# A nanobody against the TATA-box-binding protein of Nitrosotenuis

The binder covers a patch of Nitrosotenuis TATA-box-binding protein made up of a helix face, neighboring strands and their loops.

Target sequence: MEFVRKITQDDFVIITNRLRTDFNLIFYKSDDPSIMESFKIFTRVKNIKTIYYKNGTLLVRGDAATPEYQHVLDVITSILNPQ

Starting nanobody: QVQLQESGGGLVQAGGSLRLSCAASGSTSRISLMGWYRQAPGKEREFVAGISGPGLTYYADSVKGRFTISRDNAKNTVYLQMNSLKPEDTAVYYCAVRLYVSEDSDDPAVGLKPYWGQGTQVTVSS

Predicted structure:
Amino acid sequence: MEFVRKITQDDFVIITNRLRTDFNLIFYKSDDPSIMESFKIFTRVKNIKTIYYKNGTLLVRGDAATPEYQHVLDVITSILNPQ
Amino acid sequence: QVQLQESGGGLVQAGGSLRLSCAASGSTSRISLMGWYRQAPGKEREFVAGISGPGLTYYADSVKGRFTISRDNAKNTVYLQMNSLKPEDTAVYYCAVRLYVSEDSDDPAVGLKPYWGQGTQVTVSS
Repeated sequence: MEFVRKITQDDFVIITNRLRTDFNLIFYKSDDPSIMESFKIFTRVKNIKTIYYKNGTLLVRGDAATPEYQHVLDVITSILNPQ
Repeated sequence: QVQLQESGGGLVQAGGSLRLSCAASGSTSRISLMGWYRQAPGKEREFVAGISGPGLTYYADSVKGRFTISRDNAKNTVYLQMNSLKPEDTAVYYCAVRLYVSEDSDDPAVGLKPYWGQGTQVTVSS
């Protein structure tokens, strides 16, 4: 399952900083020059992969059935759409 | 392996400034995040600031707006400029480095454990 959004770099930094309080973020190096930053969150089922592209695209990939994936999406949507 | 050399700590009056430096040597090509943690007596070590390989900067809420992290890539050195210091900032400050994990690595635990410096004391008197 993929979550995809165009976001600002400031929002990416806020999201990442918030996620570090709940998870260990493990940064991965990629040969893809379009990627600004990428990290994984390890879970007992499937890892959650987060990629931020230089064009502002945030991609979050994981298993929709895992609570950790839903938690990550809830954090992201709360930051992008505060109420 | 990565070796870290910290400098710049000391005693300063409240409202003053200090600049910490951390130089990394050894196998530095895989550094993903360089940054600073601090530990006050009787407290757990806490994140202060970090800078990633691409140059994104991250700050704990308690220091945002007062501290600035920067990096000199040619020297593999990270700096922490600490302004408007408060007595609550008194702690041992540790440089920390985390390594990238490649996408095809079978041991992600390598990226979880930071390399630590020896620490430098920062004391802010009222």

Numbering is sequential along each chain, with no antibody scheme. All structures and binding effects here are computed, not measured. Each round mutates the parent, meaning the best design so far.

## T57I + Y100E

The binder's T57 (CDR2) grazes target V13, and its Y100 (CDR3) lies against target F27, Y28 and K29. Would T57I + Y100E give a firmer predicted hold?

No, a weaker one, with no reliable pose. Glutamate may be a poor substitute for a ring among aromatic neighbors, though either mutation could be responsible.

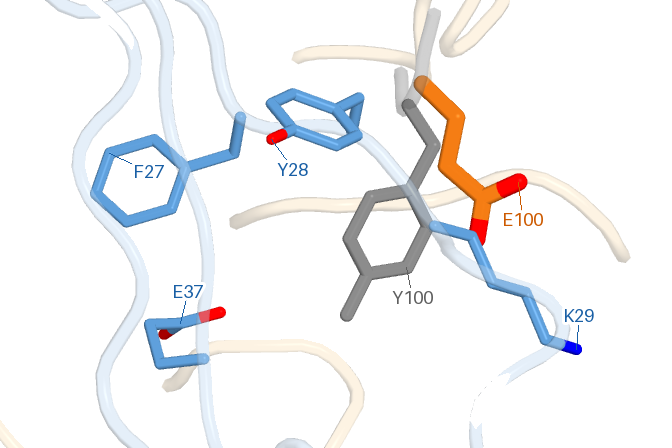
Y100E near target F27, Y28 and K29, with the old side chain gray, the new one orange and target residues blue. Here and below, any dashes link polar atoms that lie close in one sampled model; some don't hold up in repeat predictions, and the text doesn't count them.

## L33Y + L56P

Binder L33 (CDR1) brushes target R20, while L56 (CDR2) nestles among target Q9, F12, M36 and E37. Is L33Y + L56P predicted to harm binding?

Yes, severely, and the binder's placement becomes uncertain. Proline may distort CDR2 and lose leucine's reach, or tyrosine may crowd position 33.

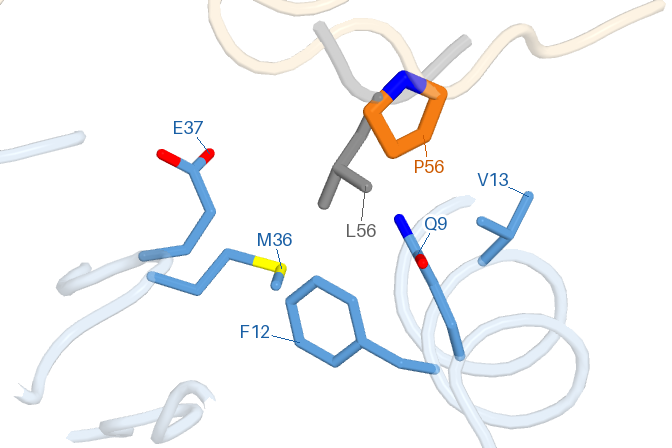
L56P near target F12, M36 and E37.

## L56W + Y100M

Binder L56 sits by target F12 and M36, and Y100 by target F27 and Y28. Is predicted binding better after L56W + Y100M?

No, much worse, and no convincing complex emerges. Both replacements are hydrophobic, so shape probably matters: tryptophan is bulkier than leucine, and methionine lacks tyrosine's flat ring.

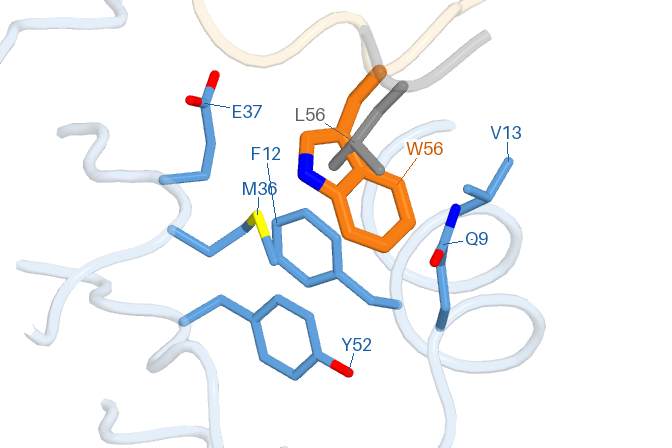
L56W near target F12, M36 and E37.

## Y100R + L112F

In CDR3, Y100 covers target F27 through K29, and L112 meets target N24 and I26. Is Y100R + L112F the better predicted binder?

No, it is far worse, with no dependable pose. Arginine could repel target K29, and phenylalanine may not fit leucine's space.

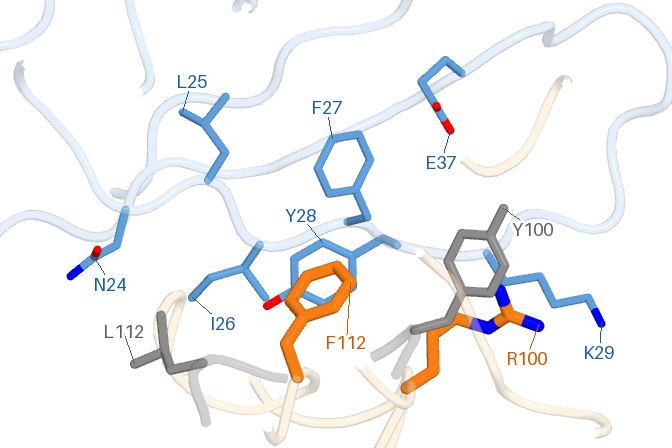
Y100R + L112F laid onto the parent's pose, near target I26, F27 and K29.

## S29T + S32D

In CDR1, S29 lightly touches target K29, and S32 target F27. Does S29T + S32D leave predicted binding better or worse?

Worse, and the pose is unresolved. Such faint contacts explain little, though aspartate may bring negative charge too near target E37.

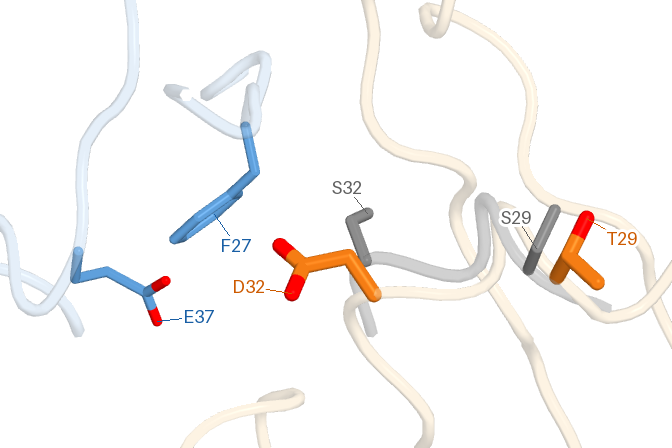
S29T + S32D with target F27 and E37.

## Y58F + Y100P

Binder Y58 (CDR2) rests on V13 and T16 of the target helix, and Y100 on target F27 through K29. Is Y58F + Y100P expected to bind less or more avidly?

Far less avidly, with no trustworthy placement. Proline removes a ring and constrains the CDR3 backbone, which seems more disruptive than losing a hydroxyl at 58, but neither is tested alone.

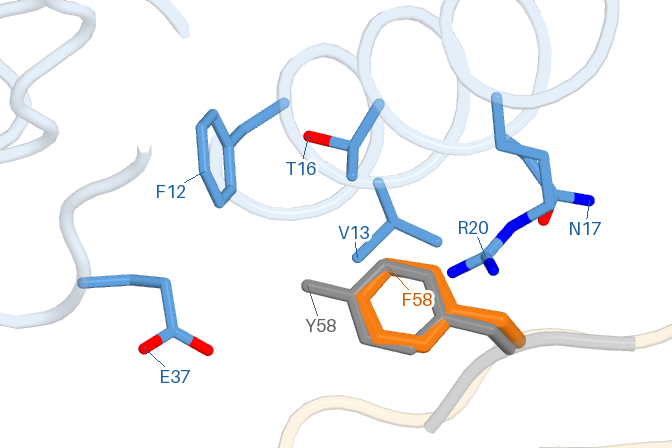
Y58F laid onto the parent's pose, near target V13 and T16.

## L56G + V101S

Binder L56 contacts target Q9, F12, M36 and E37. V101 (CDR3) leans on target I26 and Y28 and forms a backbone-to-backbone hydrogen bond with target F27. Would L56G + V101S tighten the modelled grip?

No, it loosens greatly, leaving no clear pose. Both mutations strip away hydrophobic surface, and valine's liking for strand geometry may also support the backbone pairing.

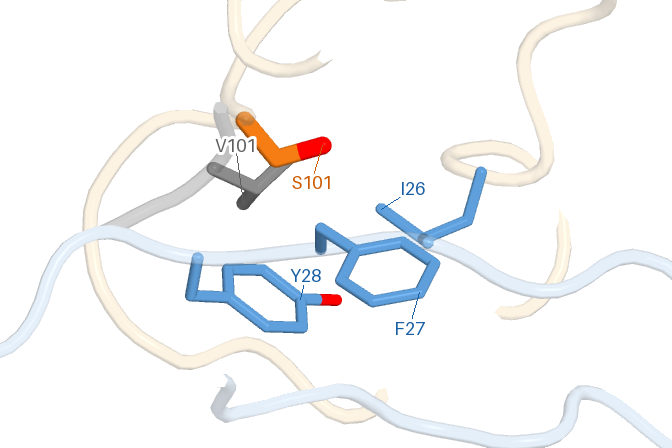
V101S near target I26, F27 and Y28.

## L33P + Y58R

Binder L33 skims target R20, and Y58 lies on target V13 and T16. Is L33P + Y58R deleterious in the prediction?

Yes, strongly, and the complex cannot be placed reliably. Proline may disturb the end of CDR1, while arginine trades a ring for positive charge near target R20.

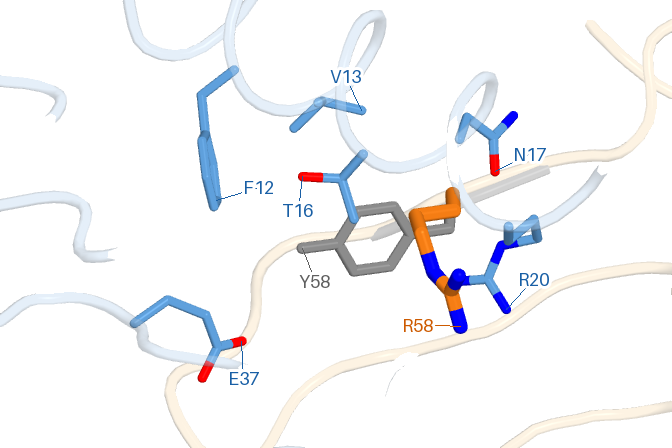
Y58R laid onto the parent's pose, near target V13, T16 and R20.

## V101Y + S102M

Binder V101 pairs with the backbone of target F27, between I26 and Y28, while S102 only brushes Y28. Does computed binding improve after V101Y + S102M?

No, it worsens, with no settled pose. Larger side chains may keep CDR3 from lying close to the target strand. The parent is still the starting design.

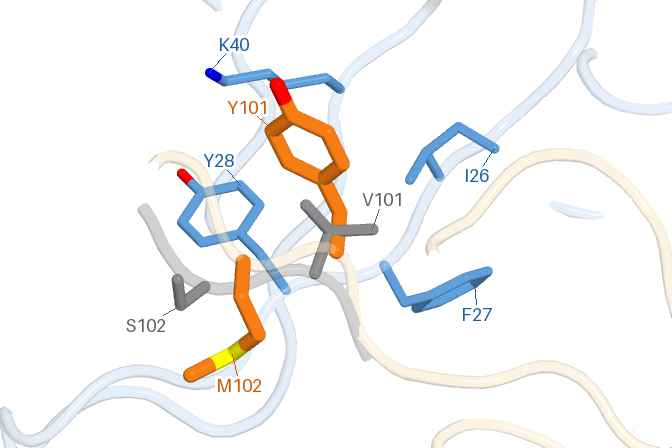
V101Y + S102M near target I26, F27 and Y28.

## S105D + P108L

In CDR3, S105 has no lasting target contact, and P108 rests on target F42. Is S105D + P108L predicted to be the better binder?

Yes, and it becomes the parent. L108 reaches target I26 as well as F42, while D105 makes no steady contact. The unchanged binder D106 now packs against and hydrogen-bonds to target Y28 and forms a salt bridge with target K40. Leucine plausibly fills the hydrophobic patch better and lets the loop settle, although the mutations arrive together.

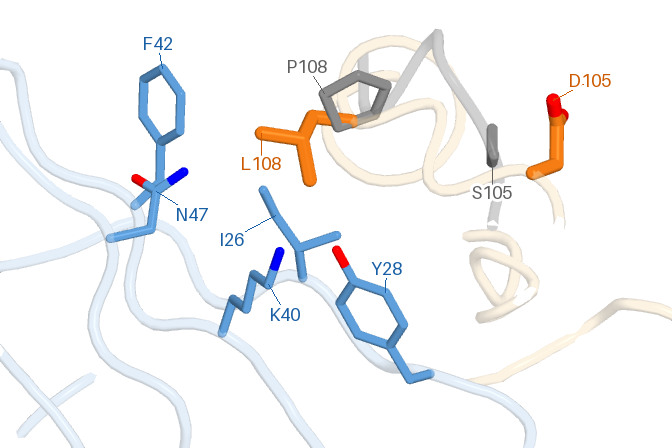
S105D + P108L with target I26, Y28, K40 and F42.

## P54N + L112Y

Binder P54 (CDR2) sits against target M36 and E37, and L112 now against target N24, I26 and F42. Does P54N + L112Y make modelled binding better or worse?

Much worse. N54 hydrogen-bonds to the M36 backbone but gives up proline's packing. Y112 keeps only I26, and binder D106 loses target Y28. The new bond apparently cannot repay these losses.

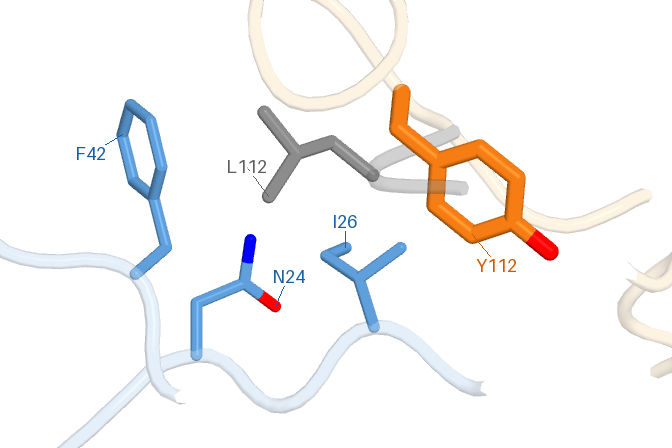
L112Y near target N24, I26 and F42.

## L33T + P54I

In this parent, binder L33 has no steady contact, and P54 touches target M36 and E37. Is L33T + P54I predicted to bind less or more avidly?

More avidly, and both mutations carry forward. T33 packs against target F27, I54 keeps M36 and E37, and binder L56 gains target V13. A smaller residue at 33, or a backbone freed from proline at 54, may let the loops seat better.

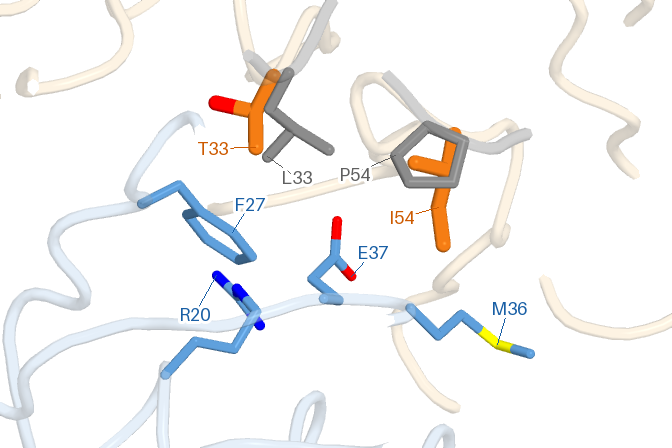
L33T + P54I near target F27, M36 and E37.

## I54A + D105S

Binder I54 lies against target M36 and E37, while D105 has no stable target partner. Would I54A + D105S hold the target more firmly in the model?

Yes, more firmly, making this the new parent. A54 keeps both contacts, and binder L56 regains target M36, perhaps because alanine leaves it room. The restored S105 makes no steady contact. Aspartate there is evidently dispensable, which points to P108L as the likelier source of the earlier gain.

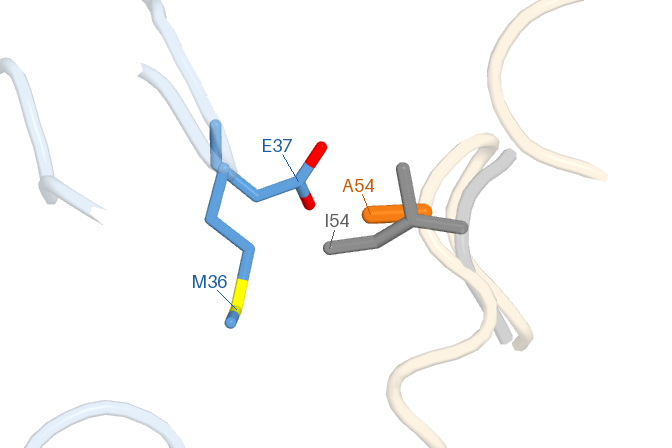
I54A near target M36 and E37.

## L108P + L112R

Binder L108 and L112 both cover target I26 and F42, and L112 also meets N24. Is L108P + L112R expected to damage binding?

Yes, it is deleterious. P108 retains only F42, and R112 only I26. Binder S102 and E103 gain hydrogen bonds to target K40 and S30, respectively. However, V101 loses its backbone bond to target K29, D106 its hydrogen bond to target Y28, and A54 its packing on target E37. The leucines probably help position the whole loop.

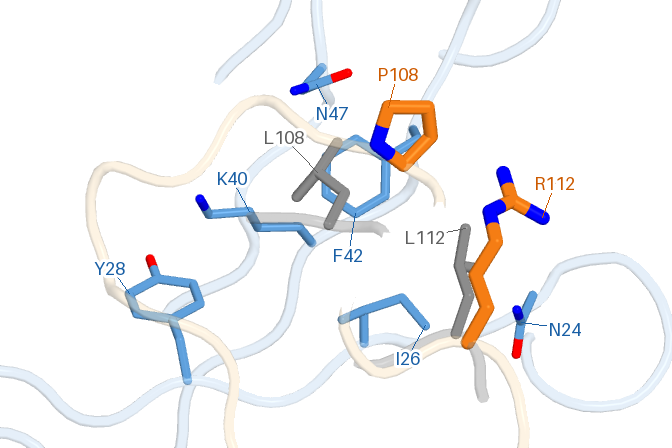
L108P + L112R near target N24, I26 and F42.

## S29T + S32E

Binder S29 and S32 still just graze target K29 and F27, respectively. Is predicted binding better after S29T + S32E?

No, far worse. T29 has no steady contact, and E32 packs on F27 but lies close to the like-charged target E37. Binder L56 and Y58 gain contacts with E37, while A54 loses E37, L56 loses V13 and Y100 loses F27. Repulsion would fit both acidic residues tried at 32, though S29T accompanies each.

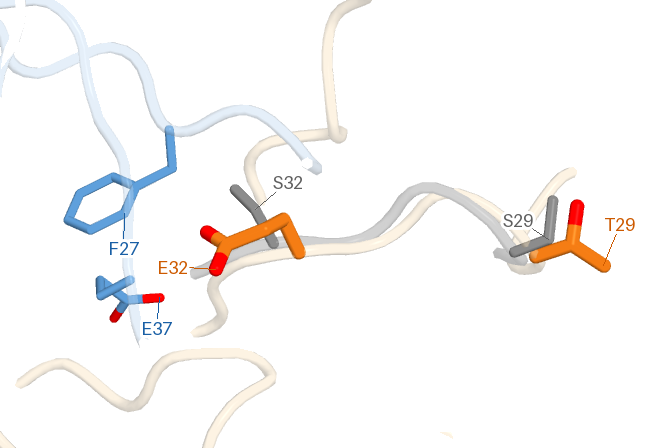
S29T + S32E with target F27 and E37.

## Y58D + S102G

Binder Y58 now spans target V13, T16 and N17, and S102 skims target Y28. Is Y58D + S102G the stronger predicted binder?

No, it is much weaker and has no credible pose. Short, charged aspartate probably cannot cover the helix as a ring does, and glycine may slacken CDR3.

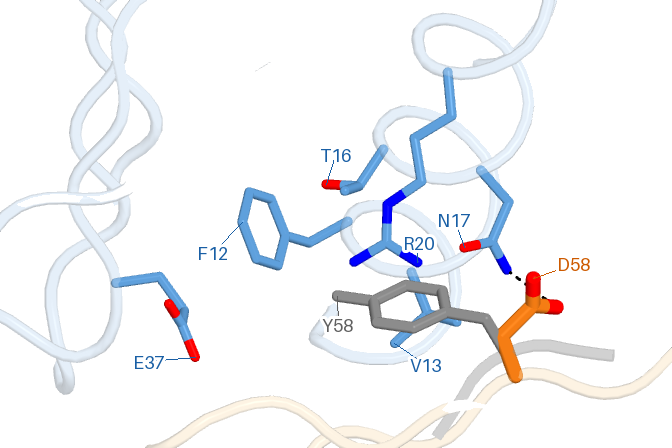
Y58D near target V13, T16 and N17.

## S29Y + S52G

Binder S29 brushes target K29, and S52 (CDR2) hydrogen-bonds to target E37. Does S29Y + S52G leave computed binding better or worse?

Far worse. Y29 still only brushes K29, and G52, lacking a hydroxyl, loses the bond. Binder A54 loses target M36, and D106 loses its hydrogen bond to target Y28 and salt bridge to K40. The serine may anchor CDR2, though the tyrosine could share the blame.

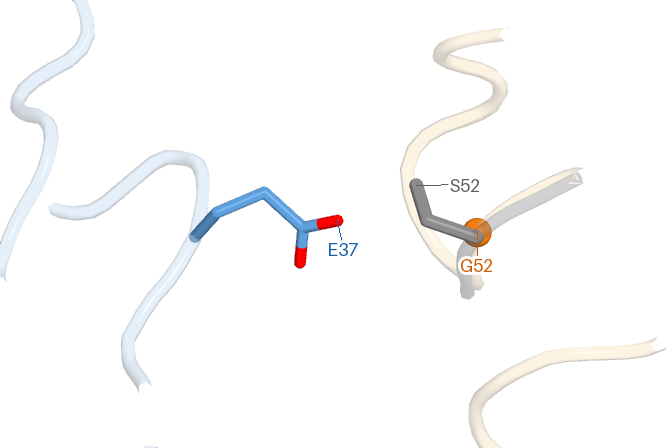
S52G near target E37.

## What this target wants from a binder

The best design comes from the I54A + D105S round and differs from the start by L33T + P54A + P108L. It is predicted to bind far better than the start, and its interface is modelled with confidence.

Final nanobody: QVQLQESGGGLVQAGGSLRLSCAASGSTSRISTMGWYRQAPGKEREFVAGISGAGLTYYADSVKGRFTISRDNAKNTVYLQMNSLKPEDTAVYYCAVRLYVSEDSDDLAVGLKPYWGQGTQVTVSS

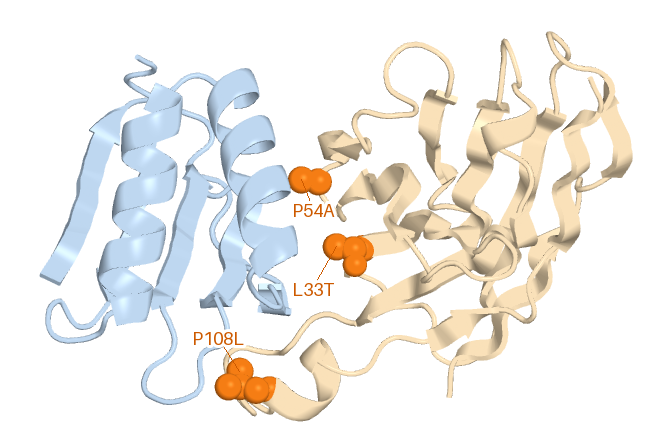
The final complex, with the target pale blue, the binder pale orange and side chains that differ from the start as orange spheres.

Along the target helix, the predictions favor leucine at binder 56, reaching Q9, F12, V13 and M36, and tyrosine at 58, over V13, T16 and N17. The binder's Y59 backbone bonds to target N17, and its framework F47 rests on target R20. Beside target M36 and E37, they favor a small nonpolar residue at 54 and serine's hydroxyl at 52.

Along target I26 through K29, they favor threonine at binder 33, tyrosine at 100 and a compact valine at 101, whose backbone pairs with the target's. Leucines at 108 and 112 cover target I26 and F42, while binder D106 engages target Y28 and K40.

The predictions discourage acids at binder 32, charges at 58 or 100, resizing 56 or 101, and aromatic or charged residues at 112. Because every round pairs its mutations, these preferences for individual positions remain inferences.